Minibinder design against the divalent-cation tolerance protein CutA

Target, CutA from a Rhodospirillales bacterium: MDACLVYVTAAHRDEARAIAQALVEQRLAACVNLLEGITSVYRWDGALHEDSEALLLIKTRSENTSRLIATIKEMHSYTNRPMN

Starting minibinder, 64 residues: GLRIRIFPLDENDPSYSPKTRERIRILKQLIERMERGDDSPETRKKDLEESYRVIEAILKDLSQ

The two are predicted to dock like this:
Amino acid sequence: MDACLVYVTAAHRDEARAIAQALVEQRLAACVNLLEGITSVYRWDGALHEDSEALLLIKTRSENTSRLIATIKEMHSYTNRPMN
Amino acid sequence: GLRIRIFPLDENDPSYSPKTRERIRILKQLIERMERGDDSPETRKKDLEESYRVIEAILKDLSQ
């Protein structure tokens, strides 16, 4: 088997947690490390900005990567759909 | 929002140092053990922590 590391950053911790749980539950990842509370500091349009992010460190088999990526993208698209 | 980066870890890649290749082998063993699911909660926690340290070491070696 070939190992693969997948590195994912997400804007919302609830989304990242849901992704991590789904990937392990569906056996698309052996395990996921979730690191919350990441602050990104940057300059934009003449001003200083701070954003919160979450990081997923996903350990998996290379054969799972296509379905793993598709699952993440589907969950992200669904989470960020306009509601109401 | 969402950024995804994929790092295939081929232990036979000649561009990796011998130490990095050994770490990839260790990571593969940890993945197989966690997939079996027949270990104790204590062993699972140890393996999760070790997998993080092994990945950190691989990424550090590759940045040099």
């Amino acid at each position: 088997m070939d190992a693969c590391l997948v590195y994912v950053t997400a804007a919302h911790r609830d989304e990242a947690r849901a992704i991590a749980q789904a990937l392990v539950e569906q056996r698309l990842a052996a395990c996921v490390n979730l690191l919350e509370g990441i602050t990104s500091v940057y300059r934009w349009d003449g001003a200083l900005h701070e954003d919160s992010e979450a990081l997923l460190l996903i350990k998996t088999r290379s054969e799972n990567t296509s379905r793993l990526i598709a699952t993440i993208k589907e969950m992200h698209s669904y989470t960020n759909r306009p509601m109401n | 929002g969402l950024r995804i980066r994929i790092f295939p870890l081929d232990e036979n890649d000649p561009s990796y140092s011998p130490k990095t290749r050994e770490r990839i082998r260790i990571l593969k063993q940890l993945i197989e053990r966690m997939e079996r699911g027949d270990d104790s909660p204590e062993t699972r926690k140890k393996d999760l922590e070790e997998s993080y340290r092994v990945i950190e070491a691989i990424l550090k070696d590759l940045s040099q």

The binder's first strand paired with the target strand running from Ala3 to Ala10, and its side chains reached Ile69, Ile72, Lys73 and His76 on a target helix. The binder's two helices covered a neighboring surface that included target Met1, Leu5, Cys31, Asn33, Lys59 and Arg61. All structures here were computed models, and all binding outcomes were predictions drawn from them, not measurements. The starting design served as the current lead at the outset.

The first design was L2I+R3K+I4T+I6Y, all in the binder's strand. Leu2, Ile4 and Ile6 had shared a patch around target Val8, Ile69 and Ile72, while Arg3 had hydrogen bonded to target Thr9 and formed a salt bridge with Glu53. Compared with the current lead, the set was predicted to reduce affinity. No reliable pose emerged, though a polar threonine and a bulky tyrosine may have suited that nonpolar patch poorly.

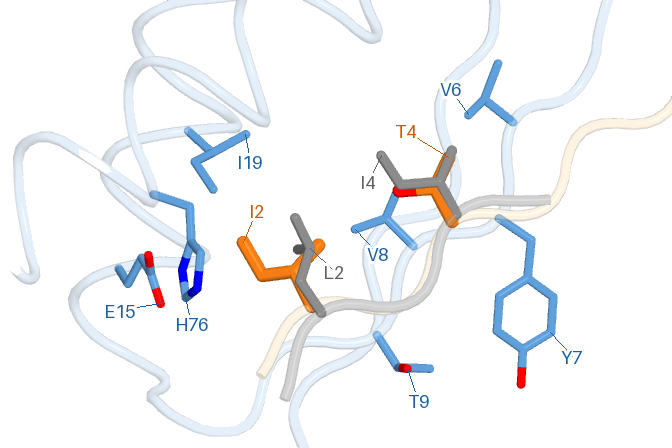
L2I and I4T near target Val8, Ile19 and His76, with old side chains in gray, new ones in orange and target residues in blue. Each close-up shows one of several predicted models, with close polar atoms joined by dashes; only those that persist from model to model count as bonds in the text.

R3E+L9K+E32D+E35P altered binder Arg3 again, along with loop residue Leu9, which had rested on target Ala3, and first-helix residues Glu32 and Glu35, which had met target Met1 and Arg61. Swapped into the current lead, these mutations impaired predicted binding. The binder's placement was uncertain. Glutamate could have repelled target Glu53, and proline could have disturbed the helix.

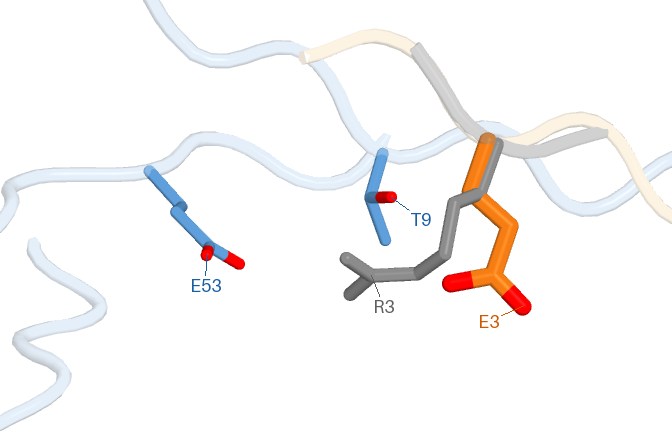
R3E beside target Thr9 and Glu53.

L2Q+L48F replaced two binder leucines. Leu2 had sat among target Val8, Ala10, Ile72 and His76, and Leu48, in the second helix, against target Cys31. The computed outcome against the current lead was negative for binding. New contacts could not be assigned, but either a polar amide in a largely nonpolar pocket or crowding by phenylalanine was a possible cause.

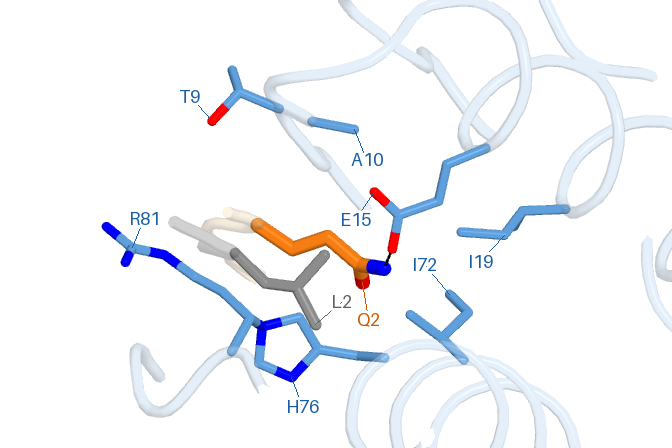
L2Q among target Ala10, Ile19, Ile72 and His76.

R5I changed a binder strand residue whose backbone had hydrogen bonded to target Tyr7. Relative to the current lead, it was predicted to lower affinity. The model gave no dependable pose, and the earlier contact did not explain the loss, since isoleucine can make the same backbone bond.

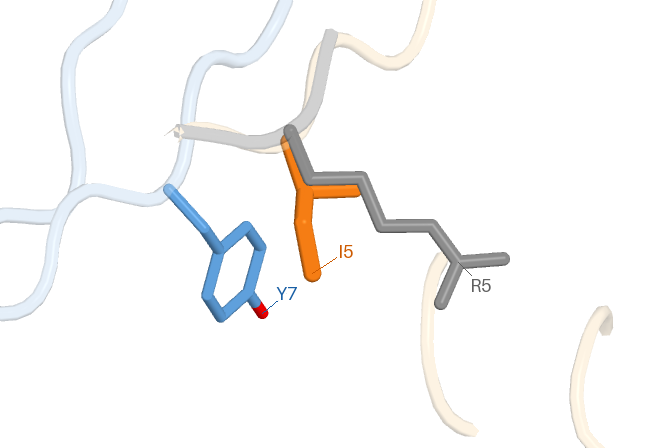
R5I next to target Tyr7.

K28L lay in the binder's first helix, where Lys28 had leaned on target Met1 and hydrogen bonded to its backbone. Placed in the current lead, it weakened modeled binding. Its contacts were unresolved, but a leucine side chain cannot donate a hydrogen bond, which may have loosened the hold on the target's N-terminus.

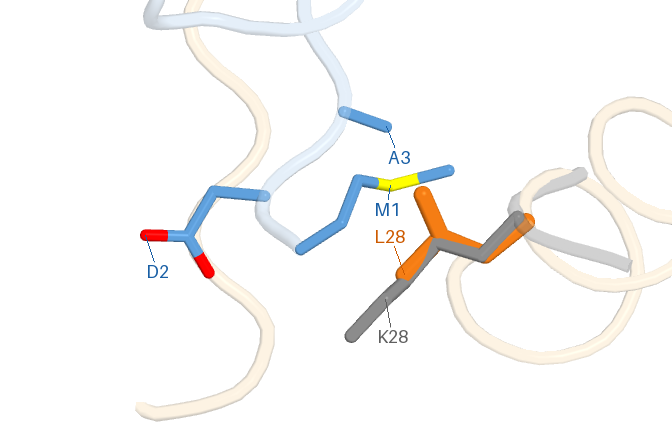
K28L laid onto the earlier design's pose, with target Met1, Asp2 and Ala3.

G1P+L9W+M34F+E35L came next. Binder Gly1 and Leu9 had made backbone hydrogen bonds to target Ala11 and Ala3, while Met34 had touched target Cys31 and Glu35 had paired with target Arg61. Against the current lead, the computed effect on binding was unfavorable. With no trustworthy pose, the added aromatic bulk and the removal of a salt-bridging charge remained only candidate explanations.

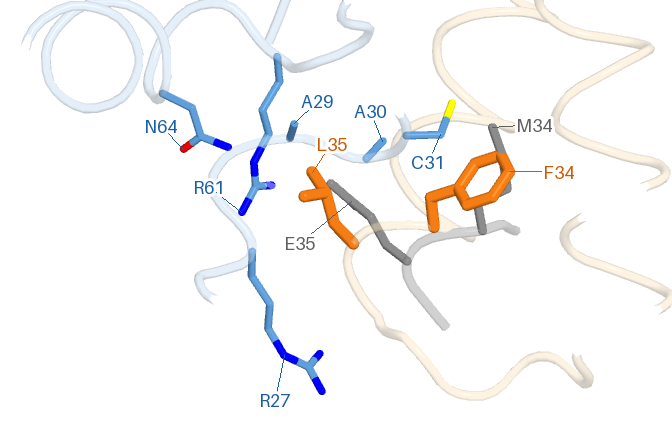
E35L and M34F near target Ala30, Cys31 and Arg61.

L9D+K28L+S51E+L59D combined the Lys28 mutation with three acidic substitutions. Binder Leu9 and Leu59 had lain against target Ala3 and Leu5, and Ser51 had only grazed target Cys31, Asn33 and Lys59. The design was predicted to have less affinity than the current lead. It could not be placed reliably. K28L had already been unfavorable alone, and charges at nonpolar contacts may have added to the cost.

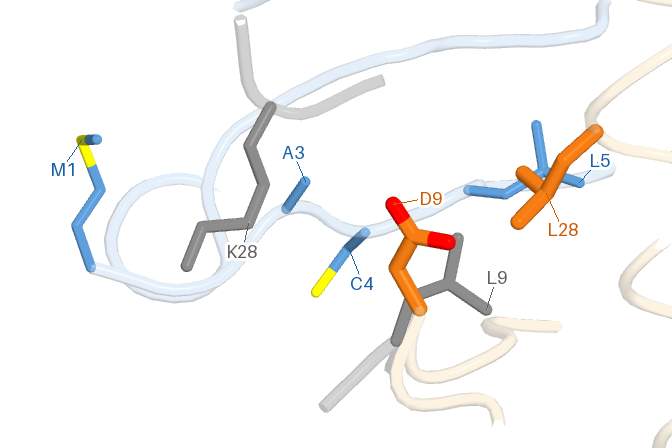
L9D and K28L with target Met1, Ala3 and Leu5.

E35K reversed the charge of binder Glu35, the salt-bridge partner of target Arg61. Introduced into the current lead, it impaired predicted binding. Although the new geometry was uncertain, loss of the charge pair was a likely reason, consistent with the designs that had put proline or leucine here.

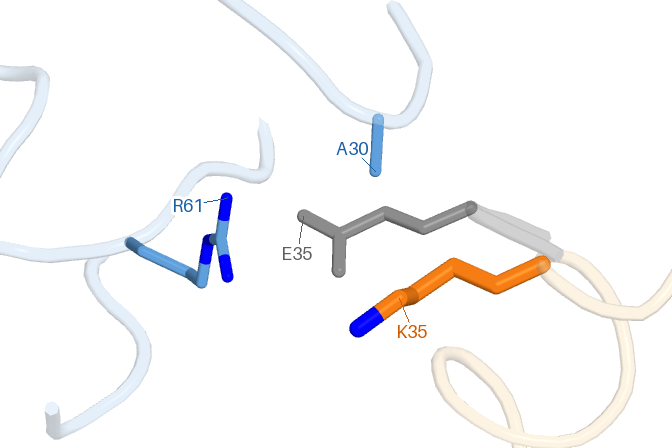
E35K beside target Ala30 and Arg61.

R3L+L9V+K28D+E32L changed the binder residues that had met target Thr9 and Glu53 (Arg3), Ala3 (Leu9) and Met1 (Lys28 and Glu32). The computed comparison with the current lead was negative for binding. No clear pose was found. Aspartate, like leucine, could not have replaced the hydrogen bond donated by Lys28, though any of the mutations might have contributed.

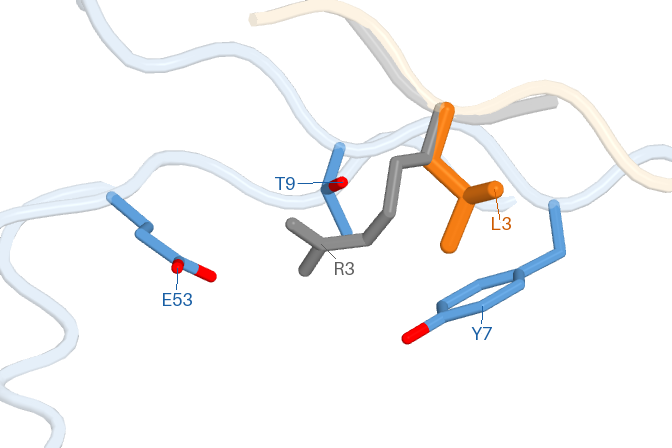
R3L near target Tyr7, Thr9 and Glu53.

L2W+F7P affected both ends of the binder's strand. Leu2 had occupied the pocket by target Ile72 and His76, and Phe7 had met target Leu5 through packing and a backbone hydrogen bond. The pair was predicted to reduce affinity relative to the current lead, still the starting design. The complex was poorly defined. Proline lacks the amide hydrogen used in strand pairing, and tryptophan may have been too large.

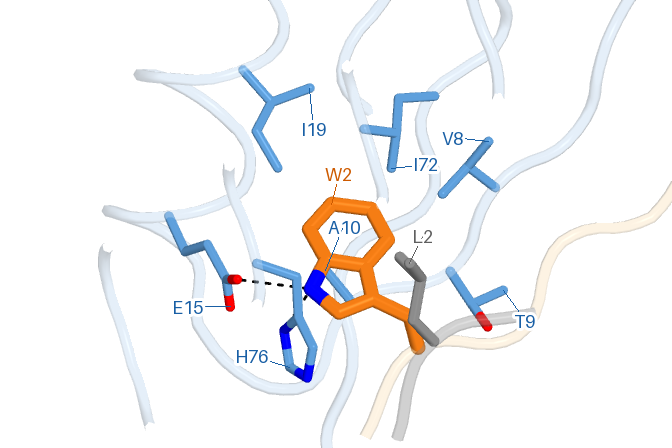
L2W among target Val8, Ala10, Ile72 and His76.

I4M+L48S replaced binder Ile4, which had touched target Val8, Ile69, Ile72 and Lys73, and binder Leu48, which had touched target Cys31. Swapped into the current lead, the pair greatly boosted predicted binding, and both mutations were carried forward. Met4 reached target Val6 as well as Val8, Ile69 and Ile72, while Ser48 hydrogen bonded to target Asn33. Binder Ile6, Phe7 and Ile31 gained contacts with target Val6, Tyr7 and Ala3, respectively, and binder Leu59 lost its contact with Leu5. Flexible methionine and small, polar serine may have let the binder seat more closely, but their contributions could not be separated.

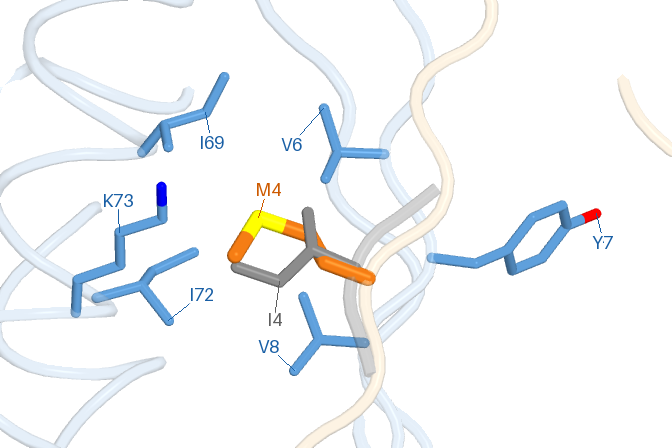
I4M among target Val6, Val8, Ile69 and Ile72.

L9E+S48R put charges at binder Leu9, which had held target Ala3, and at Ser48, the hydrogen-bond partner of target Asn33. The computed outcome against the current lead was strongly negative for binding, and neither mutation was kept. There was no credible pose to inspect. Glutamate may have been costly to bury, and arginine may have been too long for the space serine occupied.

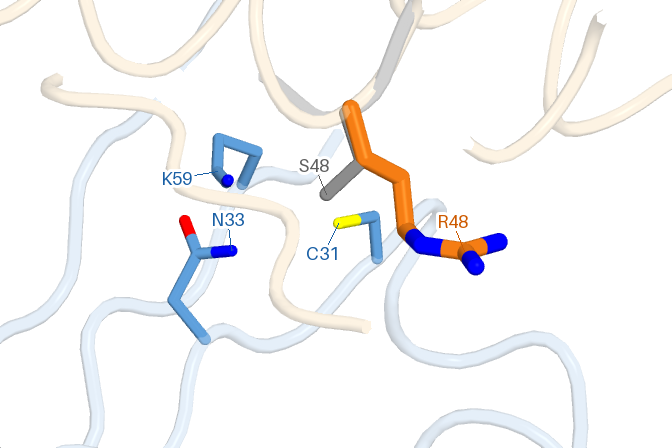
S48R laid onto the earlier design's pose, with target Cys31, Asn33 and Lys59.

I55V shortened a residue in the binder's second helix that had contacted target Leu5, Leu57 and Lys59. Compared with the current lead, it was predicted to enhance affinity, and it was retained. Val55 still touched Leu5 and Lys59. Binder Tyr52 gained packing with target Asn33 and Leu35, and binder Ile31 with target Thr60, while Glu35 lost touch with target Ala30. The smaller side chain probably let neighboring residues settle against the target.

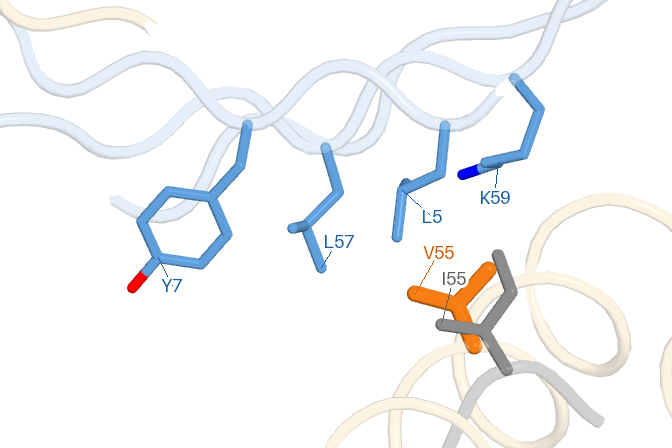
I55V near target Leu5, Leu57 and Lys59.

R3Y+F7Y+Y52E+V55A spanned the binder's strand and second helix. In the current lead, Arg3 and Phe7 had paired with the target backbone at Thr9 and Leu5, Tyr52 had covered target Asn33, Leu35 and Leu57, and Val55 had met target Leu5 and Lys59. Together the mutations improved modeled binding, and this design became the current lead. Both backbone pairings persisted, and binder Tyr3 now lay against the target's Tyr7. Glu52 touched only target Asn33, Ala55 met target Leu5 and Leu57, and binder Ile58 also reached Leu5. Binder Ser48 added a backbone hydrogen bond to Asn33, and Glu35 regained target Ala30. The aromatic contact or the further trimming at position 55 could have helped, but this design isolated neither.

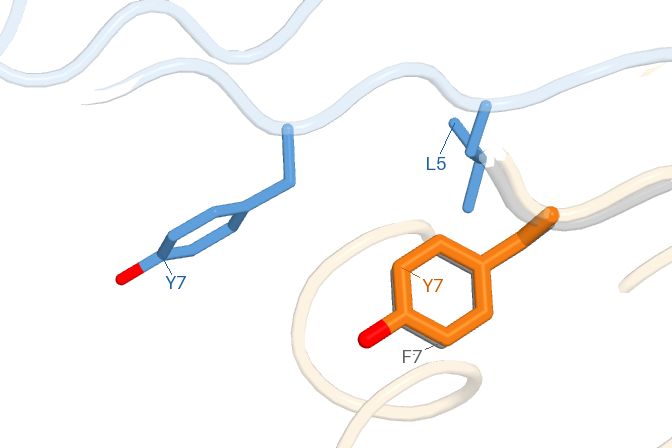
Binder F7Y beside target Leu5 and Tyr7.

E52W put a large aromatic in place of binder Glu52, which had rested on target Asn33. The computed outcome was about flat for binding, so the current lead stood. Trp52 touched target Asn33 and Leu57, and binder Met34 replaced Glu35 against target Ala30, but the Ser48 backbone bond and the Ile58 contact disappeared. Gains and losses appeared to cancel.

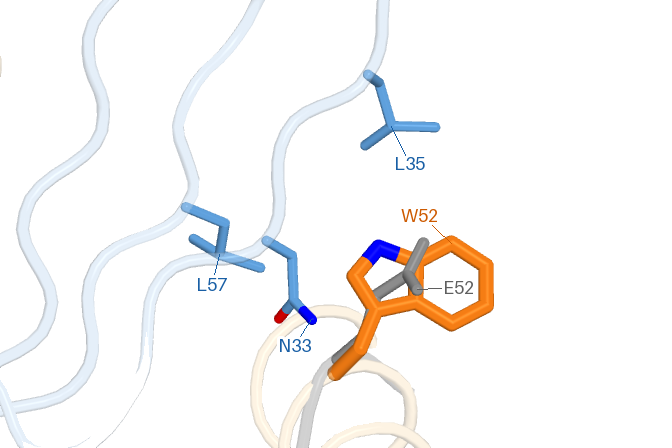
E52W near target Asn33, Leu35 and Leu57.

I6L moved the branch point of a binder strand side chain that had packed against target Val6 and Ile69. It was predicted to roughly preserve the current lead's affinity and was not adopted. Leu6 kept those partners and also reached target Cys4 and Thr65, which suggested that either aliphatic residue covered the patch adequately and extra reach added little.

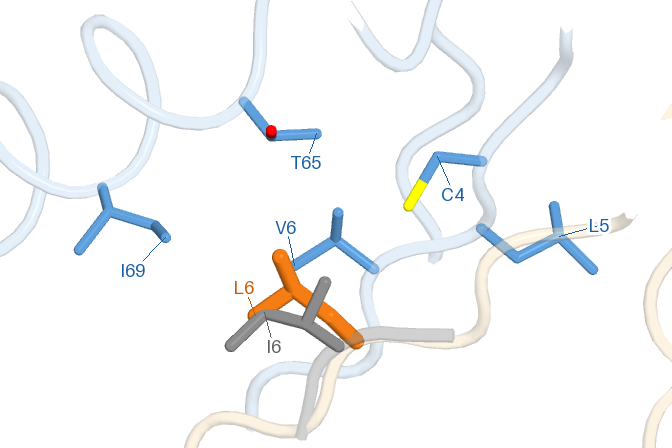
I6L among target Cys4, Val6, Thr65 and Ile69.

Y3G removed the ring of binder Tyr3, a residue that had lain on target Tyr7 and paired with the backbone of target Thr9. The swap left predicted binding essentially unaltered, and the current lead kept its tyrosine. Gly3 lost the ring contact but retained the pairing and added backbone hydrogen bonding to Thr9, while binder Met4 lost contact with target Lys73. The backbone seemed to matter more here than the side chain.

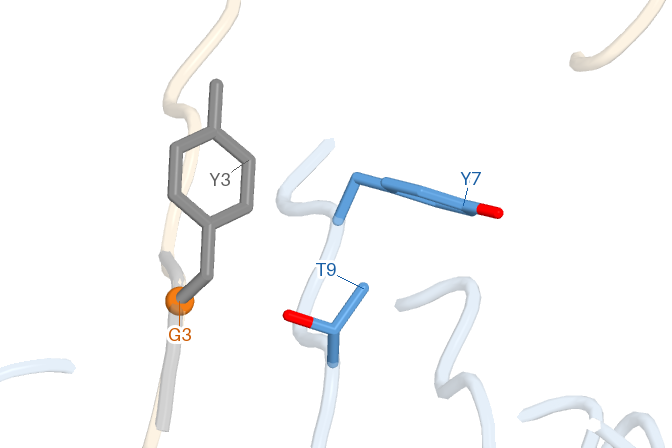
Y3G next to target Tyr7 and Thr9.

E52R reversed the charge of binder Glu52, at its contact with target Asn33. Against the current lead, the computed result was about neutral for binding, and the mutation was not kept. Arg52 touched the same uncharged residue, which probably explained why either charge was tolerated.

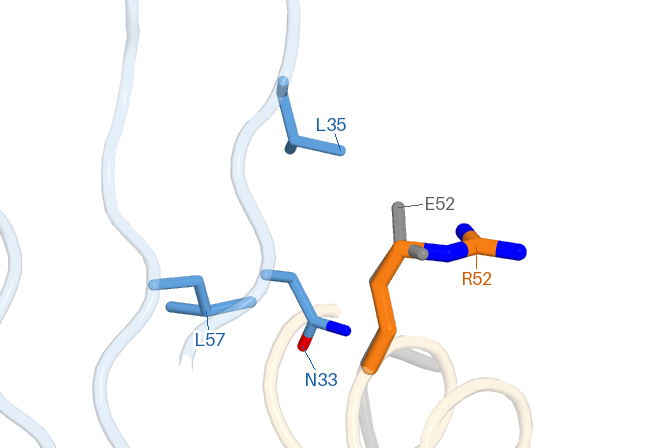
E52R near target Asn33, Leu35 and Leu57.

The best design overall carried R3Y+I4M+F7Y+L48S+Y52E+I55A relative to the start. It was predicted to bind far better than the starting design, and its interface was modeled with confidence.

Final sequence: GLYMRIYPLDENDPSYSPKTRERIRILKQLIERMERGDDSPETRKKDSEESERVAEAILKDLSQ

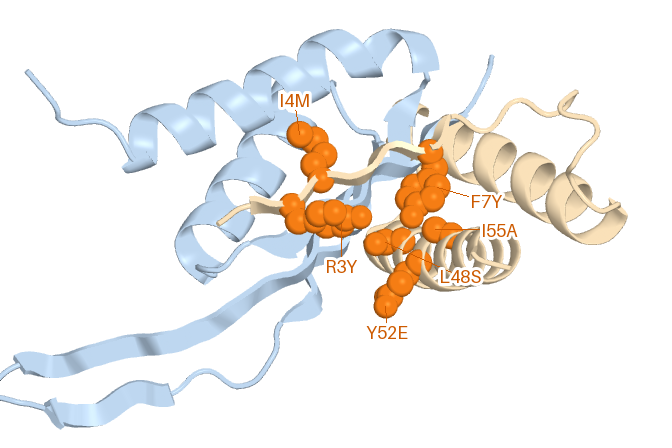
The whole final complex, with the target in pale blue, the binder in pale orange and side chains that differ from the start as orange spheres.

The predictions favored a binder whose backbone, at positions 1, 3, 5, 7 and 9, paired with the target from Ala11 back to Ala3. Medium-sized nonpolar side chains filled the patch around target Val6, Val8, Ile69 and Ile72: leucine at binder position 2, methionine at 4, and isoleucine or leucine at 6. An aromatic at 7 and leucine at 9 covered target Leu5 and Ala3. Single mutations supported keeping binder Arg5, along with Lys28 for the backbone of target Met1 and Glu35 for target Arg61. Between the latter two binder residues, Ile31 and Met34 supplied nonpolar packing.

On the binder's second helix, the predictions favored small residues: valine or alanine at 55, facing target Leu5, and serine at 48, facing target Asn33, although serine's benefit was seen only together with Met4. Binder positions 3 and 52 tolerated very different side chains in the final design. The predictions argued against removing the hydrogen-bond donor at 28 or reversing the charge at 35. Less certainly, because these mutations came in groups, they also disfavored proline in the strand or first helix, polar or very bulky residues in the nonpolar patch, charge at 9, and large side chains at 48.